A patch of exposed hydrophobic side chains bordered by charges poses a double problem: a binder must cover the nonpolar surface while accommodating the ionic groups around it. Such a site lies on the helices and adjoining loops of the Stage 0 sporulation protein A homolog from Pseudobacteroides, approached here by a nanobody. All structures are modeled, and the effects on binding are estimates that no experiment has tested.

The target sequence is MYSIILISNDNFGNSLKKELRKRKFKMFFSSKPKPGLDKAKTKRPDILIINYVFKGSFMLFDMIKEIRSDSTLKNSLVFILSENKDEFDKVLAIELGADEYMVKPVDINQILFKLKCLLRYKKNILH

The starting nanobody, numbered sequentially along its chain, is QVQLQESGGGLVQAGGSLRLSCAGSGRIPDIMALAWFRQAPGKEREFVSSIVIVFDLIVYRDSVKGRFTIARDNAANAVYLQMNSLKPEDTAVYYCAAKDLIEGPFYWGQGTQVTVSS

This is the structural model for those sequences.
């Protein structure tokens, strides 16, 4: 059973949480990035889903870098849902350590498919 | 204000090489990244490569990885794009760009034409 922390403050996030619970994921939630990261360091989720509108792209990049440098979160999957379609920002997020970056609007079934693919890939790398 | 000037474009046969240069003038107080973008006729401008100074990273668009190399001149404010194994689909106007750490937009150069004939 895989665990997910969802950092989100909108109705799409609420719908996503409901669907993930139906699919038997263990769910943690935060409406804000910093409390969300603090909870993630305690709960050690398999996946962080970040569905949050930052004031600037640098704040997102800083958060990804913090996750990858943290001893408890460095191996967690990082899944970004964003309205920002800027190709440079997307490429940089991946290079800093995000495992996926999806541009909204996005169907929840597309998210579930990508989660399944990423979890299978992680299992193969970790043995 | 920052001014960027590209040079080194031209006509080359497929499989050939070109080296693009970008010289900067003016003052950028806190540069986050130096980058190359390109725009083919009728298409949107697309990312090619960047030196992301604040994260000490070099990034490439997948379609140019292994063929293009971005490098920075030791003299600062100069950036190069070495383009090898050129393909007709690399034909575009190439733009040099710089991104300020504090605020979002790129500062753009005027562009240099690269044409790759089959």
């Amino acid at each position: 059973m895989y665990s997910i922390i969802l950092i989100s403050n909108d109705n799409f996030g609420n719908s996503l949480k409901k669907e993930l619970r139906k699919r038997k994921f263990k769910m943690f939630f935060s409406s804000k990035p910093k409390p969300g990261l603090d909870k993630a360091k305690t709960k050690r989720p398999d996946i962080l889903i970040i569905n949050y509108v930052f004031k600037g792209s640098f704040m997102l990049f800083d958060m990804i870098k913090e996750i990858r440098s943290d001893s408890t979160l460095k191996n967690s999957l990082v899944f970004i849902l964003s309205e920002n379609k800027d190709e440079f920002d997307k490429v940089l997020a991946i290079e800093l350590g995000a495992d996926e970056y999806m541009v909204k609007p996005v169907d929840i079934n597309q998210i579930l498919f990508k989660l399944k693919c990423l979890l299978r890939y992680k299992k193969n790398i970790l043995h | 204000q920052v001014q960027l000037q590209e040079s080194g474009g031209g006509l080359v046969q497929a499989g050939g090489s070109l080296r693009l240069s970008c010289a900067g003038s003016g003052r950028i107080p806190d540069i986050m990244a130096l980058a190359w973008f390109r725009q083919a006729p009728g298409k949107e401008r697309e990312f090619v490569s960047s030196i992301v100074i604040v994260f000490d990273l070099i990034v490439y668009r997948d379609s140019v990885k292994g063929r293009f190399t971005i490098a920075r001149d030791n003299a600062a404010n100069a950036v190069y794009l070495q383009m090898n194994s050129l393909k007709p689909e690399d034909t575009a106007v190439y733009y040099c760009a710089a991104k300020d750490l504090i605020e979002g937009p790129f500062y753009w150069g005027q562009g240099t034409q690269v044409t790759v004939s089959s």

Each step is compared with the incumbent, the best design so far, and substitutions always belong to the binder.

Aspartate in place of Leu57, in CDR2, greatly reduces predicted binding. The leucine rests against the target's Leu96, whereas the variant has no reliable pose. A carboxylate is probably a poor partner for that nonpolar surface, especially near the target's Glu95.

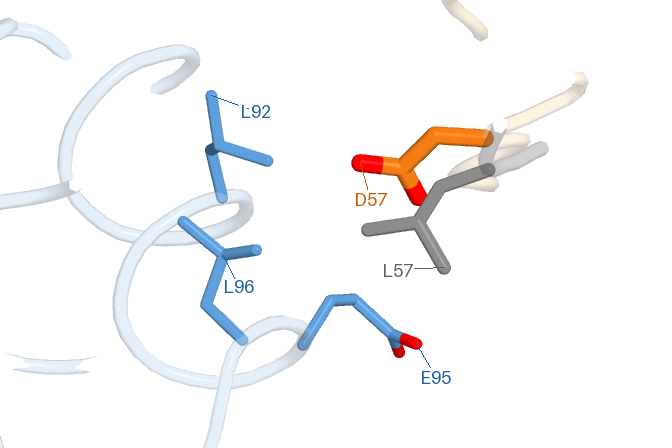
Aspartate at 57 (orange) and the old leucine (gray) are overlaid on the earlier pose beside target Leu92, Glu95 and Leu96 (blue). In every panel, a dashed line is a polar contact in that particular model; a bond that most other predictions lack is treated as absent in the text.

With histidine in place of Phe55 in CDR2 and tyrosine in place of Phe106 in CDR3, predicted binding falls sharply. Phe55 lies among the target's Phe58, Phe61, Lys65, Leu92 and Leu96, while Phe106 touches the target's Phe88. Both substitutions add polarity to hydrophobic contacts, but the resulting pose is uncertain and neither can be blamed alone.

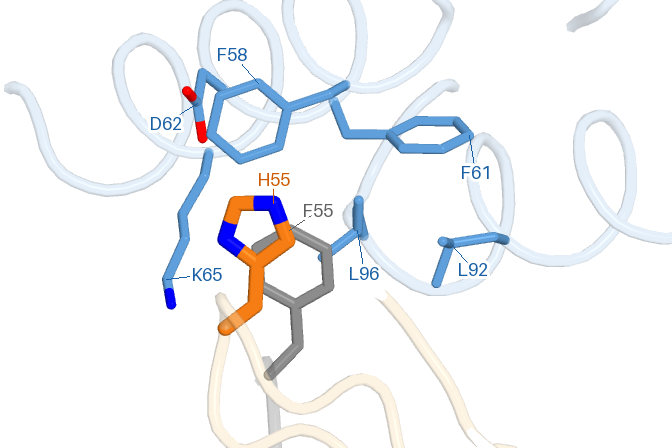
Histidine at 55 appears with target Phe58, Phe61, Asp62, Lys65, Leu92 and Leu96.

Leucine in place of Phe55 reduces predicted binding. No dependable pose emerges even though the side chain stays nonpolar, suggesting that this part of the target calls for the breadth of a phenyl ring.

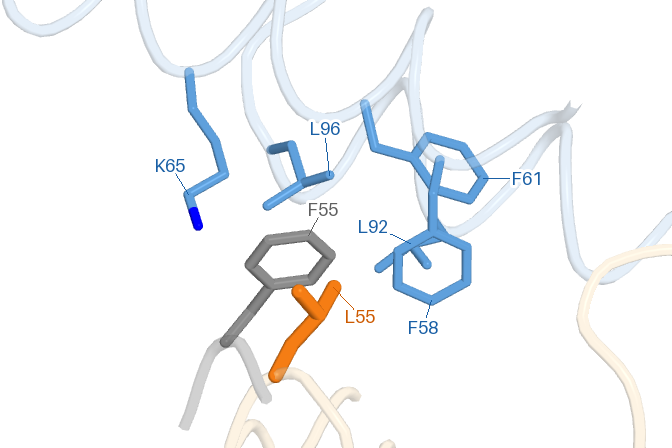
Leucine at 55 is shown with target Phe58, Phe61, Lys65, Leu92 and Leu96.

Histidine in place of Val59, in CDR2, lowers predicted binding. Valine lies against the target's Glu95, and the larger, polar ring may fit poorly there, although the variant's placement is too uncertain to tell.

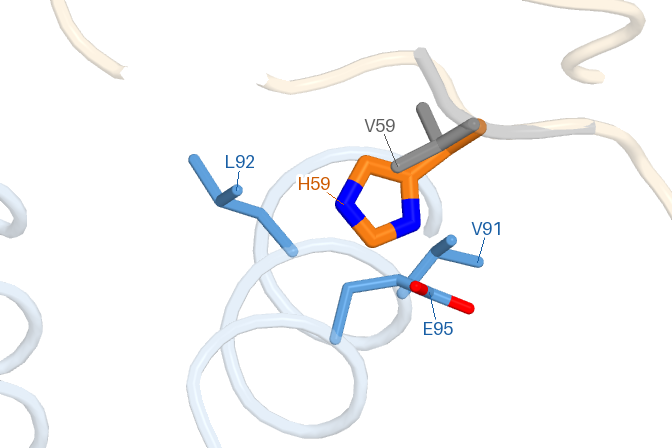
Histidine at 59 is laid onto the earlier pose near target Val91, Leu92 and Glu95.

Lysine in place of Ile53, in CDR2, improves predicted binding and enters the incumbent. Neither side chain steadily touches the target, so the effect is presumably indirect. Elsewhere, the binder's Ile31 gains contact with target Phe58, its Phe37 reaches target Phe88, and its Lys99 forms a salt bridge with target Asp86. The binder's Met32 and Val52 lose touch with target Phe61 and Phe88, respectively.

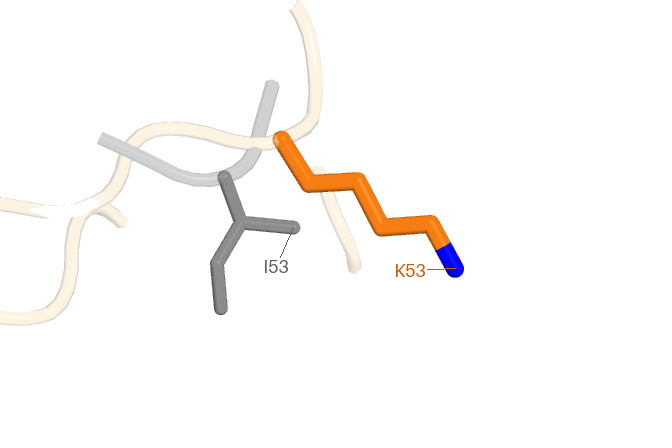
Lysine at 53 is shown with no target residue close enough to draw.

Methionine in place of Lys99, in CDR3, causes a large drop in predicted binding. Lysine both lies against the target's Phe88 and pairs with its Asp86 and Asp89. Methionine offers a similar chain without the charge and yields no credible pose, which points to the importance of the salt bridges.

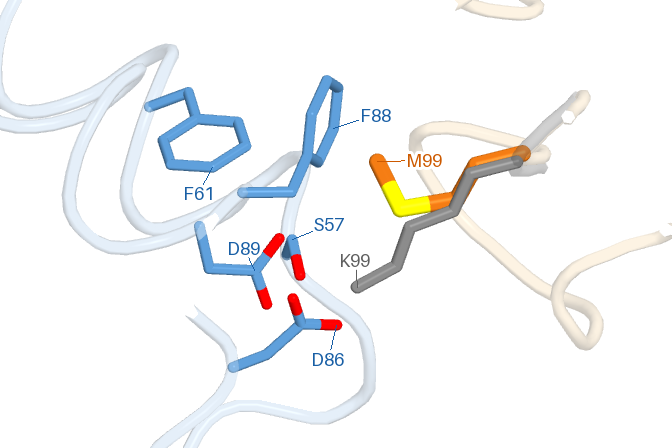
Methionine at 99 is laid onto the earlier pose with target Ser57, Phe61, Asp86, Phe88 and Asp89.

Leucine in place of Phe106 leaves predicted binding essentially unchanged and is not retained. Either side chain meets the target's Phe88, so aromaticity seems dispensable here. The binder's Lys99 adds packing against target Asp89, while its Phe47 loses contact with target Phe88.

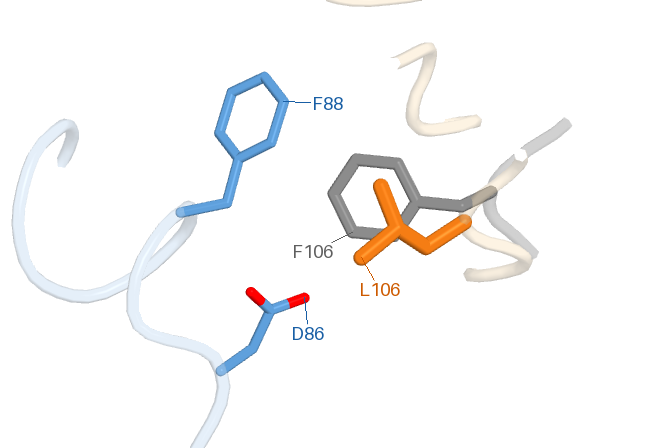
Leucine at 106 appears beside target Asp86 and Phe88.

With isoleucine in place of Leu101, in CDR3, predicted binding is greatly reduced. Leucine nestles against the target's Phe58 and Phe61, and its backbone hydrogen-bonds to the backbone of target Ser57 and Phe58. The isomer cannot be placed with confidence, perhaps because branching next to the main chain disturbs this close fit.

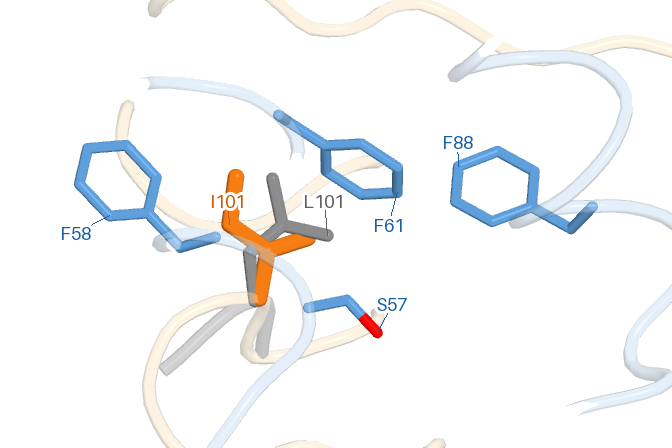
Isoleucine at 101 is shown with target Ser57, Phe58, Phe61 and Phe88.

Leucine in place of Val52 and valine in place of Phe55, both in CDR2, together reduce predicted binding severely. In the incumbent, Val52 touches target Leu92, and Phe55 spans target Phe58, Phe61, Asp62, Lys65 and Leu96. The variant's pose is unresolved. Losing the ring is a plausible cause, given the earlier result with leucine at 55, but the substitution at 52 may contribute.

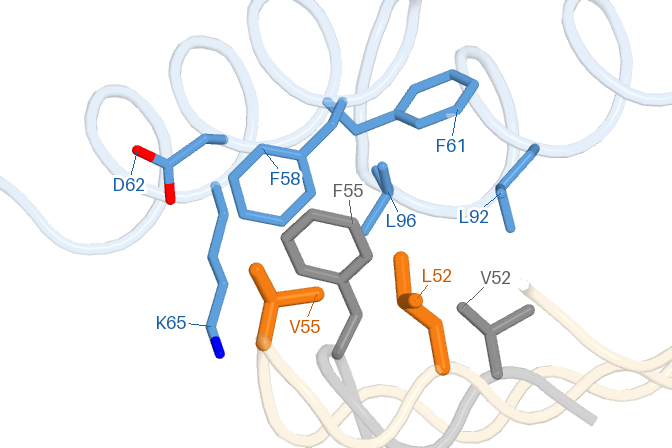
Valine at 55 and leucine at 52 appear with target Phe58, Phe61, Asp62, Lys65, Leu92 and Leu96.

Isoleucine in place of Ala35 in CDR1, with tyrosine in place of Ser50 in CDR2, leaves predicted binding about level, and the incumbent stands. Both positions touch the target's Phe88 before and after. The binder's Leu101 gains target Leu92, but its Val52 loses that residue, and its Phe37 and Phe47 lose target Phe88. The added bulk appears merely to redistribute the packing.

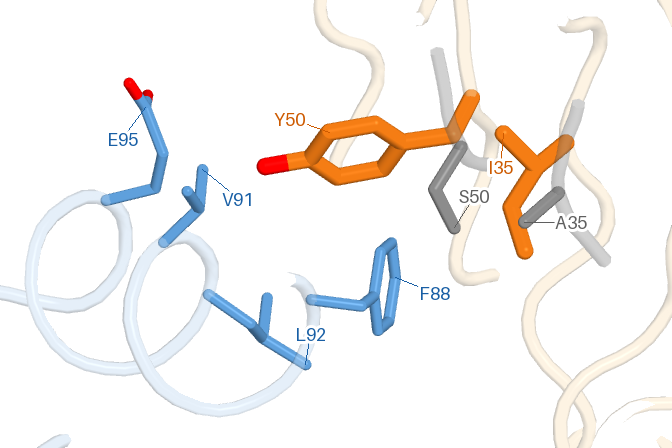
Tyrosine at 50 and isoleucine at 35 appear with target Phe88, Val91, Leu92 and Glu95.

Tyrosine in place of Leu101 reduces predicted binding. The pose shifts, and position 101 loses both its backbone hydrogen bonds and its packing, as though the ring cannot be accommodated. The binder's Ile31 leaves target Phe58, and its Ala33 and Phe37 leave target Phe88. New contacts, from binder Val52 to target Phe88, binder Phe55 to target Leu92 and binder Lys65 to target Glu95, evidently do not compensate.

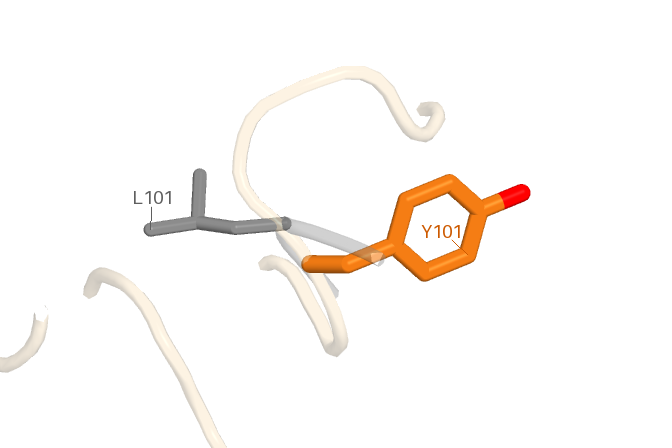
Tyrosine at 101 is shown with the old binder laid onto the new pose and no target residue within drawing range.

Aspartate in place of Pro105 and leucine in place of Phe106, both in CDR3, improve predicted binding and are carried forward. Position 105 has no steady target contact in either form. Position 106 still meets target Phe88, while the binder's Phe47 and Ser50 lose it. Since leucine alone was neutral, the gain probably depends on the aspartate, alone or in combination, though the contacts do not explain how.

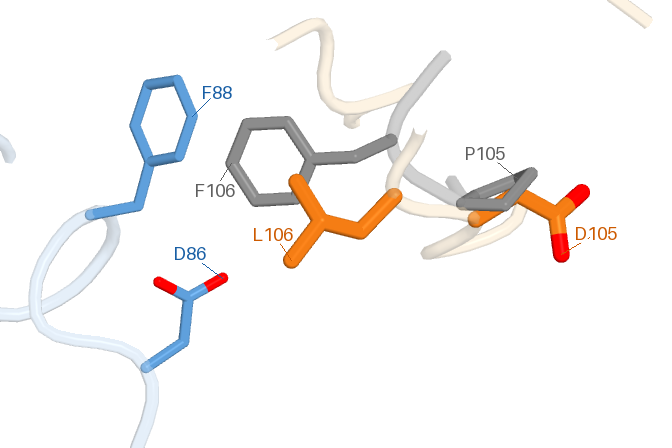
Leucine at 106 and aspartate at 105 appear with target Asp86 and Phe88.

Predicted binding declines with leucine in place of Val59 in CDR2 and leucine in place of Ile102 in CDR3. These positions keep their contacts with target Glu95 and Phe58, respectively. Leu102 even adds a backbone hydrogen bond to target Gly56, and the binder's Phe37 reaches target Glu87. The contacts therefore leave the decline unexplained.

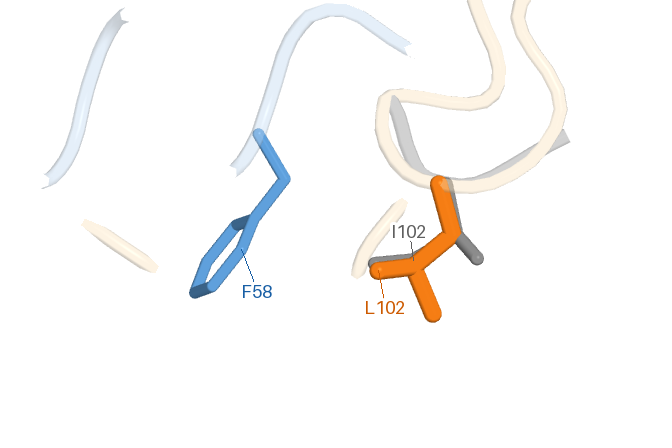
Leucine at 102 is shown beside target Phe58.

Glycine in place of Asp56, in CDR2, reduces predicted binding. Neither residue holds a lasting contact with the target. Glycine may loosen the loop that presents the binder's neighboring Phe55 and Leu57.

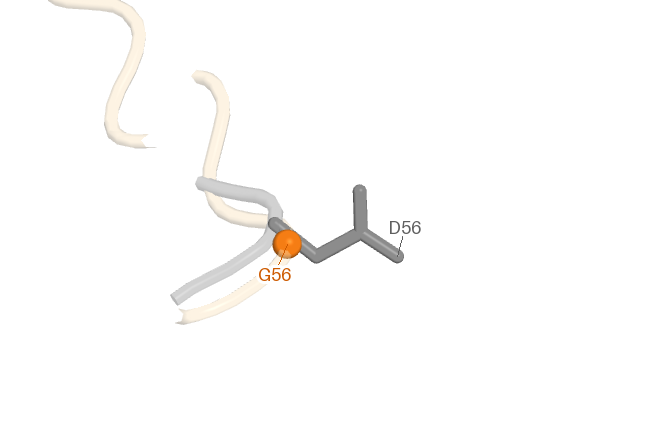
Glycine at 56 is shown with no target residue near enough to draw.

Threonine in place of Ile31, in CDR1, improves predicted binding and joins the incumbent. Isoleucine touches the target's Phe58, whereas threonine makes no steady contact. The lost contact hardly explains a gain, though a smaller, more polar residue may suit the edge of the interface.

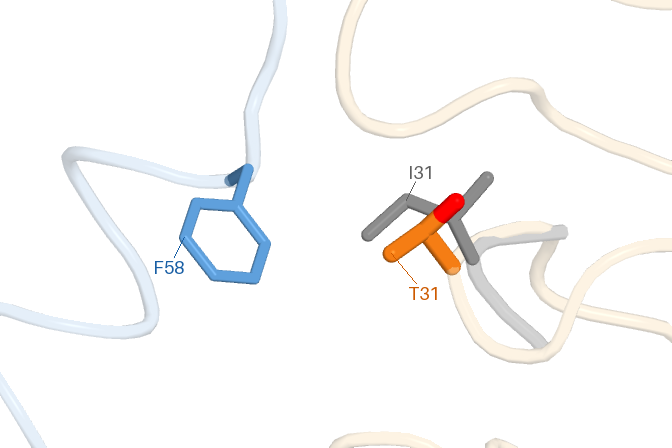
Threonine at 31 appears near target Phe58.

Lysine in place of Ala33 in CDR1, together with glutamine in place of Glu103 in CDR3, reduces predicted binding steeply. Alanine sits against target Phe88, and glutamate forms a salt bridge with target Lys55. The variant has no trustworthy pose. Crowding at 33, the loss of charge at 103, or both could be responsible.

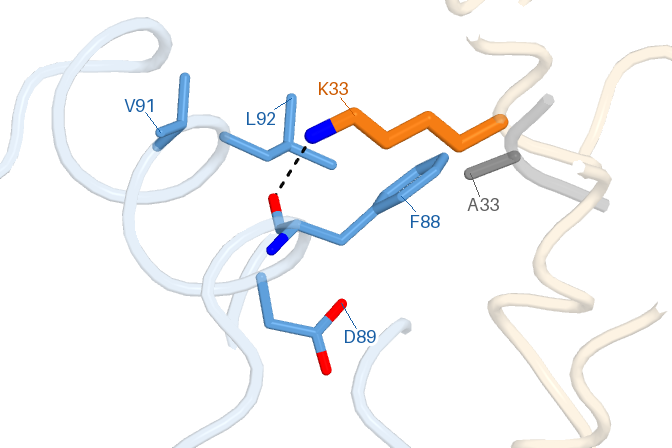
Lysine at 33 is shown with target Phe88, Asp89, Val91 and Leu92.

With lysine in place of Leu57, predicted binding is reduced. Lysine keeps the contact with target Leu96 and adds target Leu92, while the binder's Val59 gains target Val91. Its long chain can evidently pack here as aspartate may not, but a charge beside these leucines probably still carries a cost.

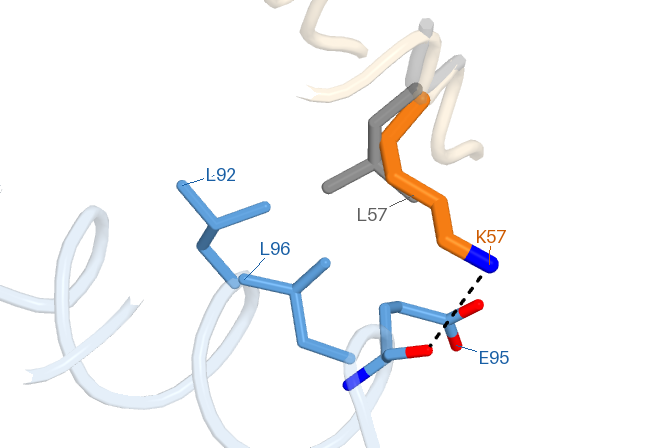
Lysine at 57 appears with target Leu92, Glu95 and Leu96.

The best design overall carries Thr31, Lys53, Asp105 and Leu106. Its modeled interface is confident, and its predicted binding is greatly improved over the start.

Its sequence is QVQLQESGGGLVQAGGSLRLSCAGSGRIPDTMALAWFRQAPGKEREFVSSIVKVFDLIVYRDSVKGRFTIARDNAANAVYLQMNSLKPEDTAVYYCAAKDLIEGDLYWGQGTQVTVSS

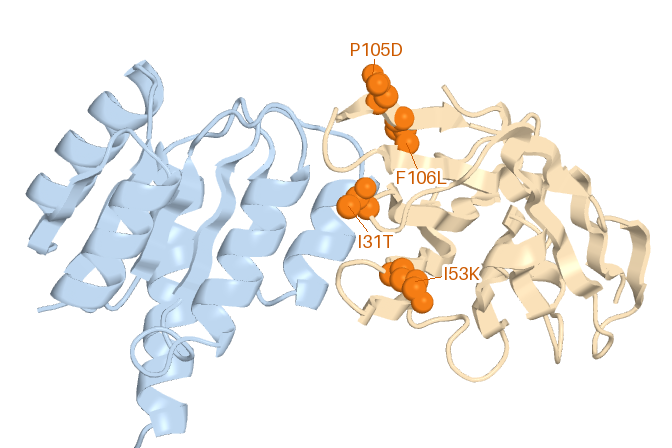
The final complex shows the target in pale blue, the binder in pale orange, and side chains that differ from the start as orange spheres.

The predictions favor a binder that covers the target's Phe58, Phe61 and Leu96 with hydrophobic side chains of particular shape: phenylalanine at 55, leucine at 57, and leucine at 101, where the backbone also forms hydrogen bonds. The target's Phe88 is enclosed by the binder's Ala33, Ala35, Phe37, Lys99 and Leu106, with some latitude at 35 and 106. At the border, the models favor a positive charge at 99 for target Asp86 and Asp89, and they retain Glu103 opposite target Lys55 and a compact valine at 59. They disfavor charge at 57, smaller side chains at 55, isoleucine or tyrosine at 101, and glycine at 56. The predicted gains accompany polar residues at 31, 53 and 105, none of which steadily touches the target, so positions outside the contact surface also deserve attention.